Antibody variants against the RNA-binding protein KhpA

The surface that this antibody Fv covered on the bacterial RNA-binding protein KhpA comprised a helical patch, an adjoining loop and a stretch of strand, with aliphatic side chains lying among lysines and glutamates. All structures and outcomes described here were computed by a predictive model, and none was tested at the bench.

Target sequence: MEDLLNTLIEPLVSDIKKIAIKRQEQEGGIKFTVNVPKEDIAKVIGKEGKMVKAIKNLLKIRAVKENKFVTLEIEEA

Starting Fv: VH: EVQLVQSGAEVKKPGSSVKVSCKASGGTGNEYTLSWVRQAPGQGLEWMGGIIHEFNFPNYAQKFQGRVTITADESTSTAYMELSSLRSEDTAVYYCARQDDDENIAPSWGQGTLVTVSS VL: NFMLTQPHSVSESPGKTVTISCTRSSGSIADNSIYWYQQRPGSAPTTVIYRNDKRPSGVPDRFSGSIDSSSNSASLTISGLKTEDEADYYCQSYDEDSIQYVFGGGTKLTVL

Modelled complex:
């Protein structure tokens, strides 16, 4: 699932190497926290939050195939 | 119909902090943004910041960056705004407002919390 | 960063129609949704229009919202004015580049 997150985020940001993804196991699933530089945060969130919601929805589809729930959080570097 | 109920009025001294709560009832889910908006006496509405609840992402107006902290507690359906280093100019009514991602849900406003900063 | 400019005050007689403008200073008014809030004296704001032109349950259909790209403005129109419509009205939009909410300066509506 990290591979999908990196693939979806890479075209939105100036330098993918500055993006950090933290994975945390939780009951019945996985929480991902994506640390995004200030200059890229608006592009990752997108107009009216539509980009980050699309990313979450694609991640959820992958998670269903693995029989897991997923949550996605965003933080500014 | 989401109802937002805020904590009661507070009187604070300059240099202290205040933490205002905003509890949601009648709503479910986490696909919303909660904003904090203040109104000084005789003045208009001033956006202080908000939290995109679904992604646990707070964002702040530049004027308040470094003095304001916005958090949410999913287990109690309660959001918080903490304003530090209070000055007399921070005397205002503080509102929370909720905007759901569902385009068929109108924004809701809390009743307001009067914060008075005086010596 | 943009501003939303509203007239400071407007007035009109009961039964007539009033329009309150909300002009965006830079970028397009159409880039983000416009919201309108009513605030009676001593009360919290309430939503009268959301997402440009939608009315919440309980808001009369004499309240309407519109967008005009040519003047780069939004408008709140109140027909069949009633004395209870006397209030302050605020427009609000979103600046997606800075992830900021932007409020207009407010308009005092007087019904005489």
């Amino acid at each position: 699932m990290e591979d999908l997150l990196n693939t979806l985020i890479e075209p939105l940001v100036s330098d993918i190497k500055k993006i950090a993804i933290k994975r945390q196991e939780q009951e019945g699933g996985i929480k991902f926290t994506v640390n995004v530089p200030k200059e890229d945060i608006a592009k990752v969130i997108g107009k009216e939050g539509k980009m980050v919601k699309a990313i979450k929805n694609l991640l959820k589809i992958r998670a269903v195939k693995e029989n897991k729930f997923v949550t996605l959080e965003i933080e500014e570097a | 119909e989401v109802q937002l109920v805020q904590s009661g009025a507070e009187v604070k001294k300059p240099g202290s902090s205040v933490k205002v709560s905003c509890k949601a009832s009648g709503g479910t889910g986490n696909e919303y943004t909660l904003s904090w908006v203040r109104q000084a006496p005789g003045q208009g509405l001033e956006w202080m910041g908000g939290i995109i609840h679904e992604f646990n992402f707070p964002n702040y107006a530049q004027k308040f960056q470094g003095r304001v902290t916005i958090t949410a507690d999913e287990s109690t359906s309660t959001a918080y705004m903490e304003l530090s280093s209070l000055r007399s100019e921070d005397t205002a009514v503080y509102y929370c407002a909720r905007q759901d991602d569902d385009e068929n849900i109108a924004p809701s406003w809390g009743q307001g919390t009067l914060v008075t900063v005086s010596s | 960063n943009f501003m939303l400019t509203q007239p400071h005050s407007v007035s009109e007689s009961p039964g007539k129609t009033v329009t309150i403008s909300c002009t965006r200073s830079s970028g397009s008014i159409a880039d983000n949704s416009i919201y309108w809030y009513q605030q009676r004296p001593g009360s919290a704001p309430t939503t009268v229009i959301y997402r440009n032109d939608k009315r919440p349950s309980g808001v009369p259909d004499r309240f309407s919202g519109s967008i005009d790209s040519s003047s780069n403005s939004a408008s709140l129109t109140i027909s069949g004015l009633k004395t209870e419509d006397e209030a302050d009205y605020y427009c609000q939009s979103y600046d997606e580049d800075s992830i900021q909410y932007v409020f207009g300066g407010g308009t005092k509506l007087t019904v005489l």

Residues are numbered sequentially along each chain, without an antibody numbering scheme. Those marked heavy or light belong to the binder, and each design was compared with the parent, the best design up to that point.

The first design carried heavy F55E in CDR-H2. Heavy Phe55 lay against target Val52, Lys53, Lys56 and Leu72, and its backbone was hydrogen-bonded to that of Ile74. Predicted affinity decreased sharply. The model could not place the variant reliably, probably because a carboxylate is costly to bury on a partly hydrophobic surface, even with lysines nearby.

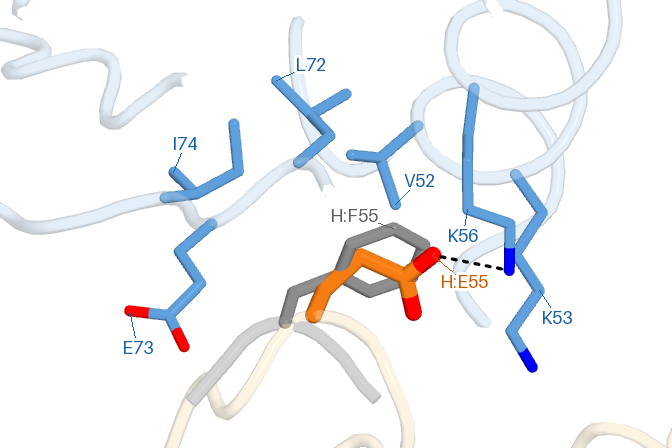
Heavy F55E is shown with the old side chain in gray, the new one in orange, and target Val52, Lys53, Lys56, Leu72, Glu73 and Ile74 in blue. The close-ups each come from a single predicted structure, whose polar contacts are dashed; the text goes by what most predictions agree on, which may be fewer bonds.

Heavy E31W replaced a CDR-H1 glutamate that formed salt bridges with target Lys53 and Lys56. The modelled interface deteriorated badly. The tryptophan found no stable partner, and heavy Glu54 also lost its bridge to Lys53. An indole apparently offered these lysines nothing to make up for the missing charge.

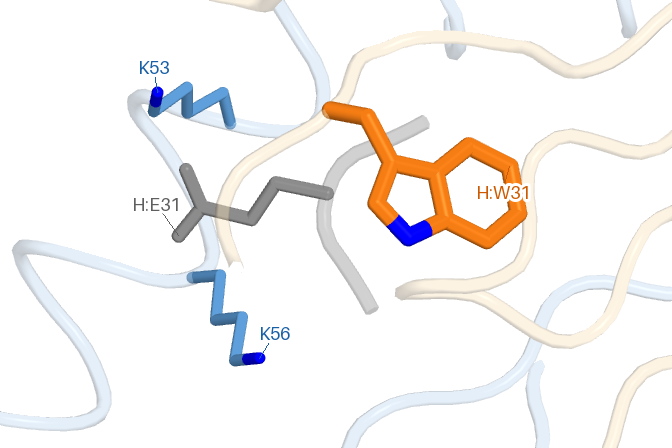
Heavy E31W is shown beside target Lys53 and Lys56.

In CDR-L3, light D97S changed an aspartate that only grazed target Ala42. The mutation was predicted to be neutral and was not kept. Serine grazed the same alanine, while light Glu96 gained a hydrogen bond to the backbone of target Glu48. Charge seemed to matter little at this peripheral position.

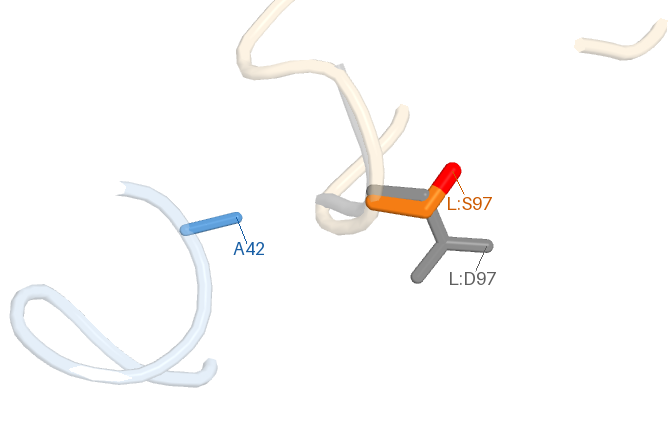
Light D97S appears with target Ala42.

Heavy E54D shortened a CDR-H2 glutamate that formed salt bridges with target Lys53 and Lys56 and rested against the latter. By the model, this design was far less likely to bind. No dependable pose emerged. Since aspartate preserves the charge, the likely problem was reach: the extra methylene of glutamate may be needed to bring the carboxylate to both lysines.

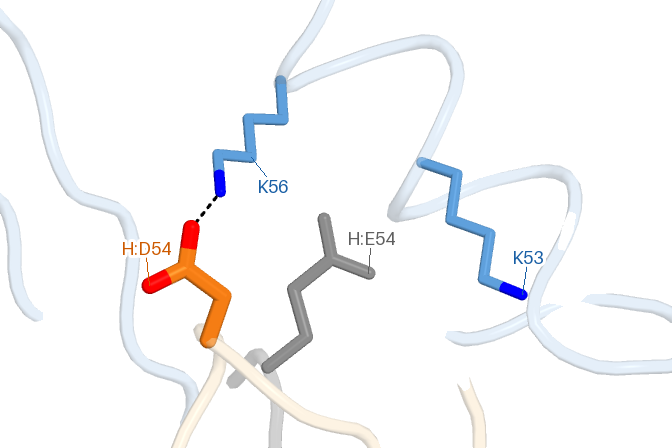
Heavy E54D is drawn with target Lys53 and Lys56.

Heavy F55R put arginine in place of the ring that lay on target Val52, Lys53, Lys56 and Leu72. It was predicted to be strongly deleterious. The binding geometry became uncertain, and presumably the design both gave up hydrophobic packing and brought a positive charge up to the lysines.

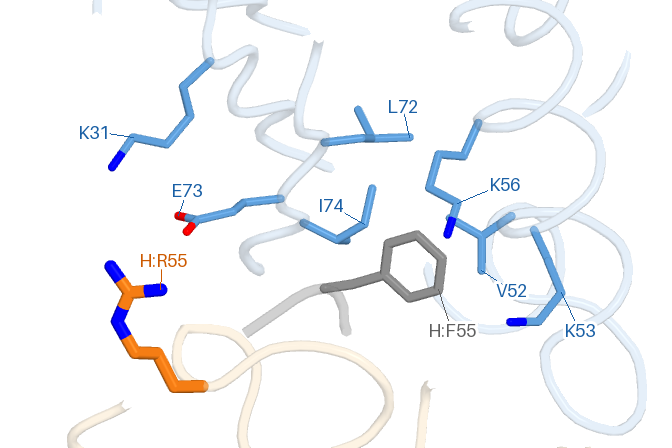
Heavy F55R, laid onto the parent's pose, is shown with target residues including Val52, Lys53, Lys56 and Leu72.

With heavy F55M, the same phenylalanine, seated against target Val52, Leu72 and the lysines, became methionine. Predicted affinity fell steeply, and the model settled on no convincing complex. Hydrophobicity alone therefore seemed insufficient, as a flexible thioether lacks the broad, rigid face of a ring.

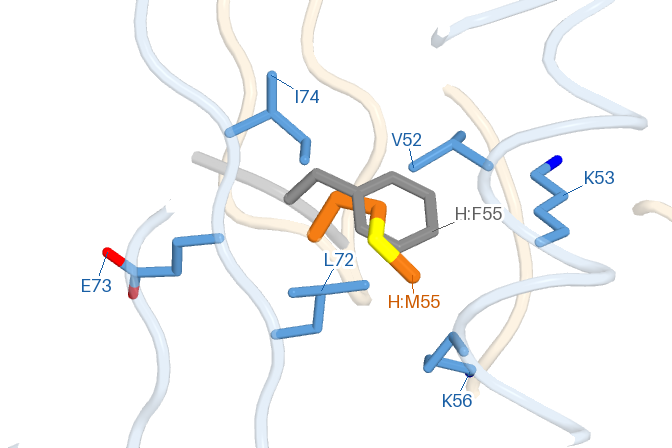
Heavy F55M appears among target Val52, Lys53, Lys56, Leu72, Glu73 and Ile74.

Heavy I52Y enlarged a CDR-H2 residue that touched target Ile45. The result was a much poorer modelled interface. Tyrosine still met Ile45, and new contacts appeared, including a hydrogen bond from light Tyr35 to target Glu48. However, heavy Glu54 lost its bridge to target Lys53 and its packing against Lys56, and heavy Phe55 came away from Lys53. The bulkier side chain may have pushed its loop neighbours out of position.

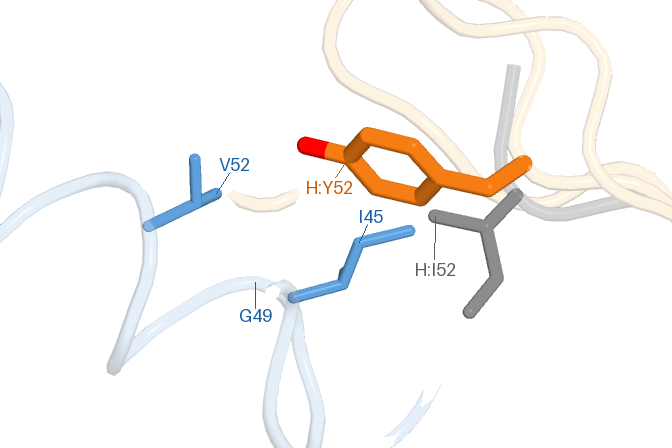
Heavy I52Y is shown with target Ile45, Gly49 and Val52, with the parent laid onto the new pose.

Heavy Q99K, still made on the starting Fv, altered a CDR-H3 glutamine with no persistent target contact. Predicted affinity increased, and this design became the parent. The lysine did not engage the target either, but heavy Glu54 now packed against target Lys53, while target Glu48 gained a hydrogen bond from the light Ser33 backbone and packing from light Tyr94. The effect was probably indirect, perhaps through the arrangement of the loops.

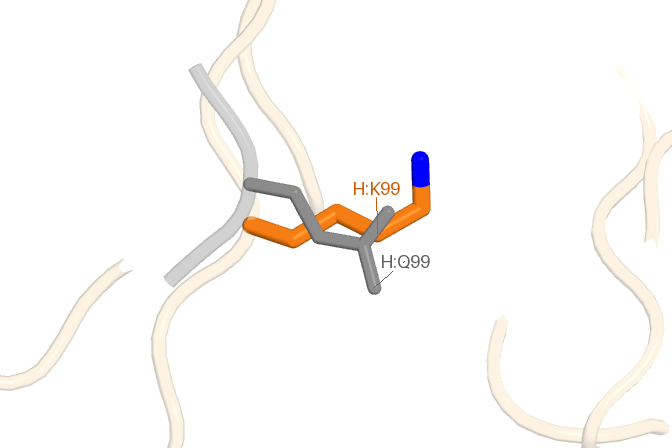
Heavy Q99K is shown with no target residue close enough to draw.

On this new parent, heavy F55R again replaced the ring contacting target Val52, Lys53, Lys56 and Leu72. The model judged the design much less likely to bind and gave it no trustworthy pose. Heavy Lys99 evidently did not compensate for a positive charge where the ring had been.

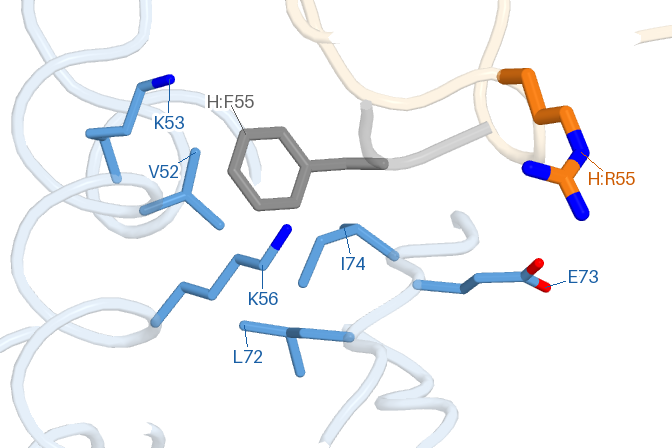
Heavy F55R, superimposed on the parent's pose, is drawn with target Val52, Lys53, Lys56, Leu72, Glu73 and Ile74.

Heavy F57W expanded another CDR-H2 ring, which sat on target Ile41, Ile45 and Ile74. This mutation was predicted to be deleterious. Tryptophan kept those contacts, but light Ser33 lost its hydrogen bonding to target Glu48. Accommodating the larger ring may have shifted the Fv at the light chain's expense.

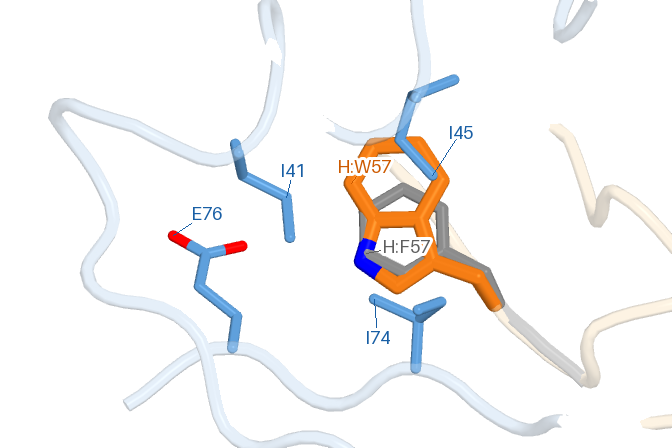
Heavy F57W is shown against target Ile41, Ile45, Ile74 and Glu76.

Heavy F55Q substituted a neutral amide for the phenylalanine covering target Val52, Lys53, Lys56 and Leu72. A large decrease in predicted affinity followed. Glutamine kept the backbone hydrogen bond to target Ile74 but packed only against Val52 and Ile74. Heavy Glu31 and Glu54 both lost target Lys53, gaining bridges to Lys56 and Lys60 respectively, and heavy Ile52 picked up target Ile45. Together with the other replacements here, this suggested that the ring both filled the site and helped align the neighbouring salt bridges.

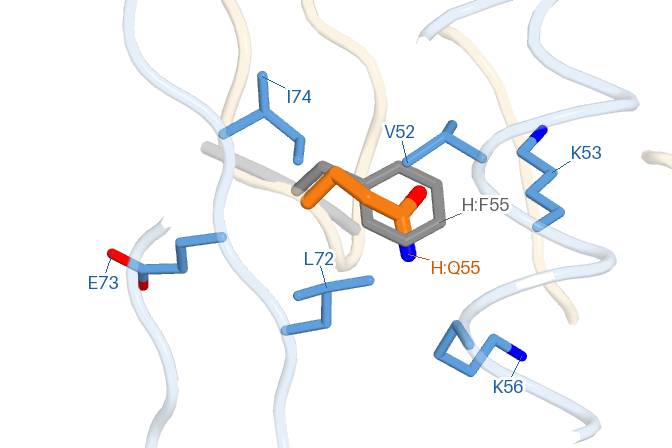
Heavy F55Q appears with target Val52, Lys53, Lys56, Leu72, Glu73 and Ile74.

Light S98L changed a CDR-L3 serine that had no steady hold on the target. The modelled interface improved, and the mutation was carried forward alongside heavy Q99K. Leucine made no lasting contact itself, but light Tyr35 and Tyr101 formed hydrogen bonds to target Glu48 as the one from the light Ser33 backbone disappeared. A small loop adjustment may have presented the tyrosine hydroxyls, which are good donors for a carboxylate.

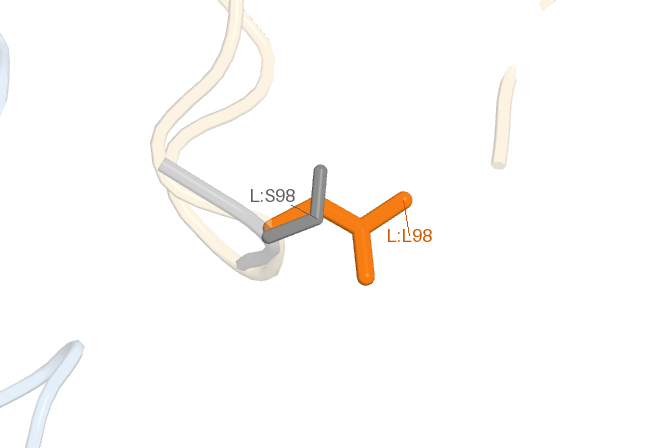
Light S98L is drawn with no target residue in range.

In CDR-L1, light N32D put a charge on a residue that just brushed target Lys47. Predicted affinity decreased. The aspartate lay near target Glu48, light Tyr35 and Tyr101 lost their hydrogen bonds to that glutamate, and light Tyr94 left target Lys47. The light Ser33 backbone bond returned, but repulsion between the carboxylates probably outweighed it.

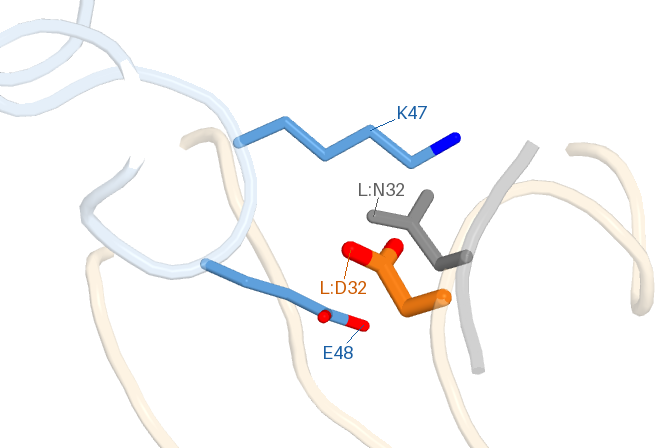
Light N32D is shown next to target Lys47 and Glu48.

Heavy H53V replaced a CDR-H2 histidine that made no consistent target contact. By the model, the design was more likely to bind, and it became the parent. Valine likewise stayed off the target. Elsewhere, heavy Glu103 gained a salt bridge to target Lys50 and light Tyr101 packed against target Glu48, which lost a hydrogen bond from light Ser33. The contacts did not explain how valine produced these changes.

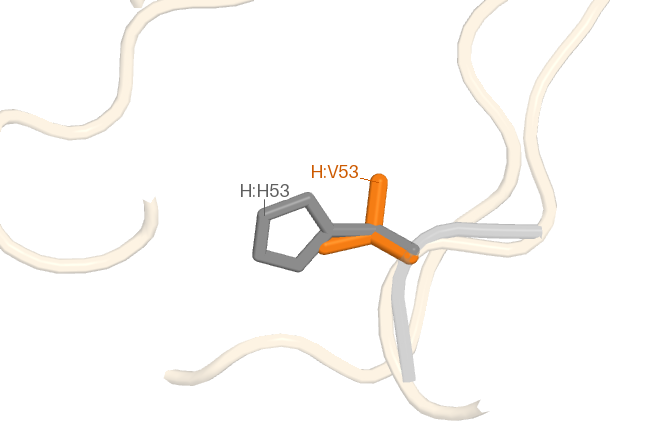
Heavy H53V appears without target residues, none being near enough to draw.

Heavy E54Q removed the charge from the glutamate that both packed against and formed salt bridges with target Lys53 and Lys56. The modelled interface deteriorated. Glutamine retained only Lys56, through packing and a hydrogen bond, and heavy Glu31 lost its bridge to Lys53, although heavy Asp101 now leaned on that lysine. Taken with the aspartate variant, this implied that both length and charge mattered.

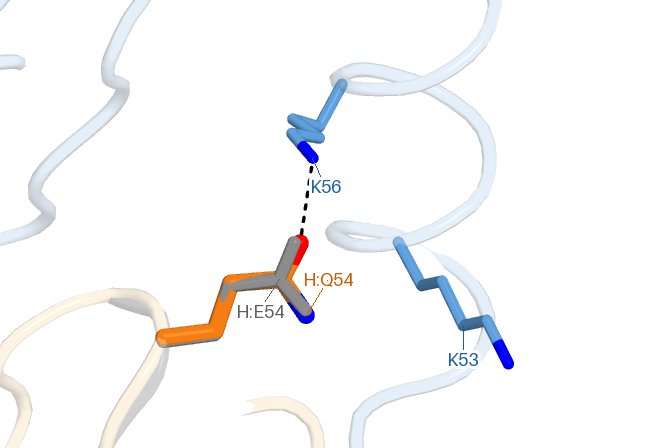
Heavy E54Q is drawn beside target Lys53 and Lys56.

Light I34V trimmed a CDR-L1 isoleucine that had no regular contact with the target. Predicted affinity was essentially unchanged, so the parent was retained. Valine also had no target partner, and new hydrogen bonds from light Ser33 to target Glu48 and from light Tyr94 to its backbone brought no evident advantage.

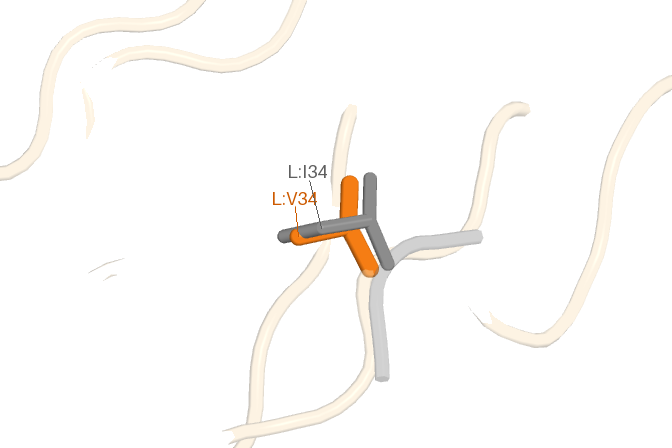
Light I34V is shown with no target residue near enough to include.

The best design overall combined heavy Q99K, light S98L and heavy H53V. Its interface was modelled with confidence, and its predicted affinity was far higher than that of the starting Fv.

Best design: VH: EVQLVQSGAEVKKPGSSVKVSCKASGGTGNEYTLSWVRQAPGQGLEWMGGIIVEFNFPNYAQKFQGRVTITADESTSTAYMELSSLRSEDTAVYYCARKDDDENIAPSWGQGTLVTVSS VL: NFMLTQPHSVSESPGKTVTISCTRSSGSIADNSIYWYQQRPGSAPTTVIYRNDKRPSGVPDRFSGSIDSSSNSASLTISGLKTEDEADYYCQSYDEDLIQYVFGGGTKLTVL

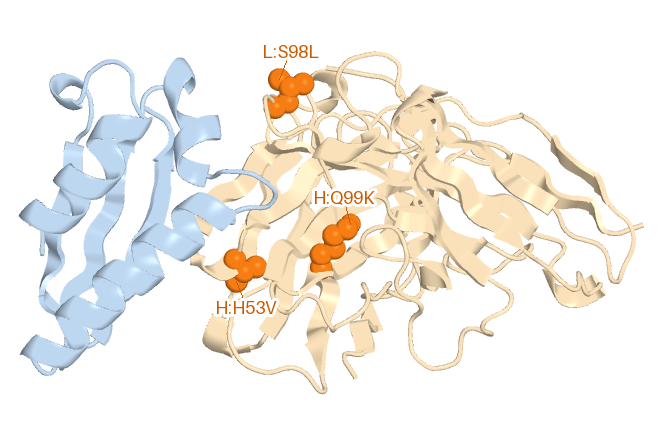
The whole final complex is shown with the target in pale blue, the binder in pale orange and the side chains that differ from the start as orange spheres.

Against this surface, the predictions favored an aromatic core flanked by acidic residues. Heavy position 55 called for phenylalanine against target Val52, Leu72, Lys53 and Lys56, with its backbone paired to Ile74. Heavy Phe57 and light Ile99 covered the neighbouring patch around target Ile41 and Ile45. Heavy Glu31, Glu54, Asp101 and Glu103 together met target Lys50, Lys53 and Lys56, with glutamate specifically preferred at heavy position 54. On the target loop, Lys47 paired with light Glu96 and the light Asp31 backbone, while Glu48 was held by light Tyr35, Tyr94, Tyr101 and Arg51.

The predictions disfavored replacing heavy Phe55, enlarging heavy Ile52 or Phe57, removing the charge of heavy Glu31 or Glu54, shortening the latter, and placing an acid beside target Glu48. They favored keeping the direct contacts and varying nearby loop positions that did not touch the target, as with heavy Lys99, heavy Val53 and light Leu98.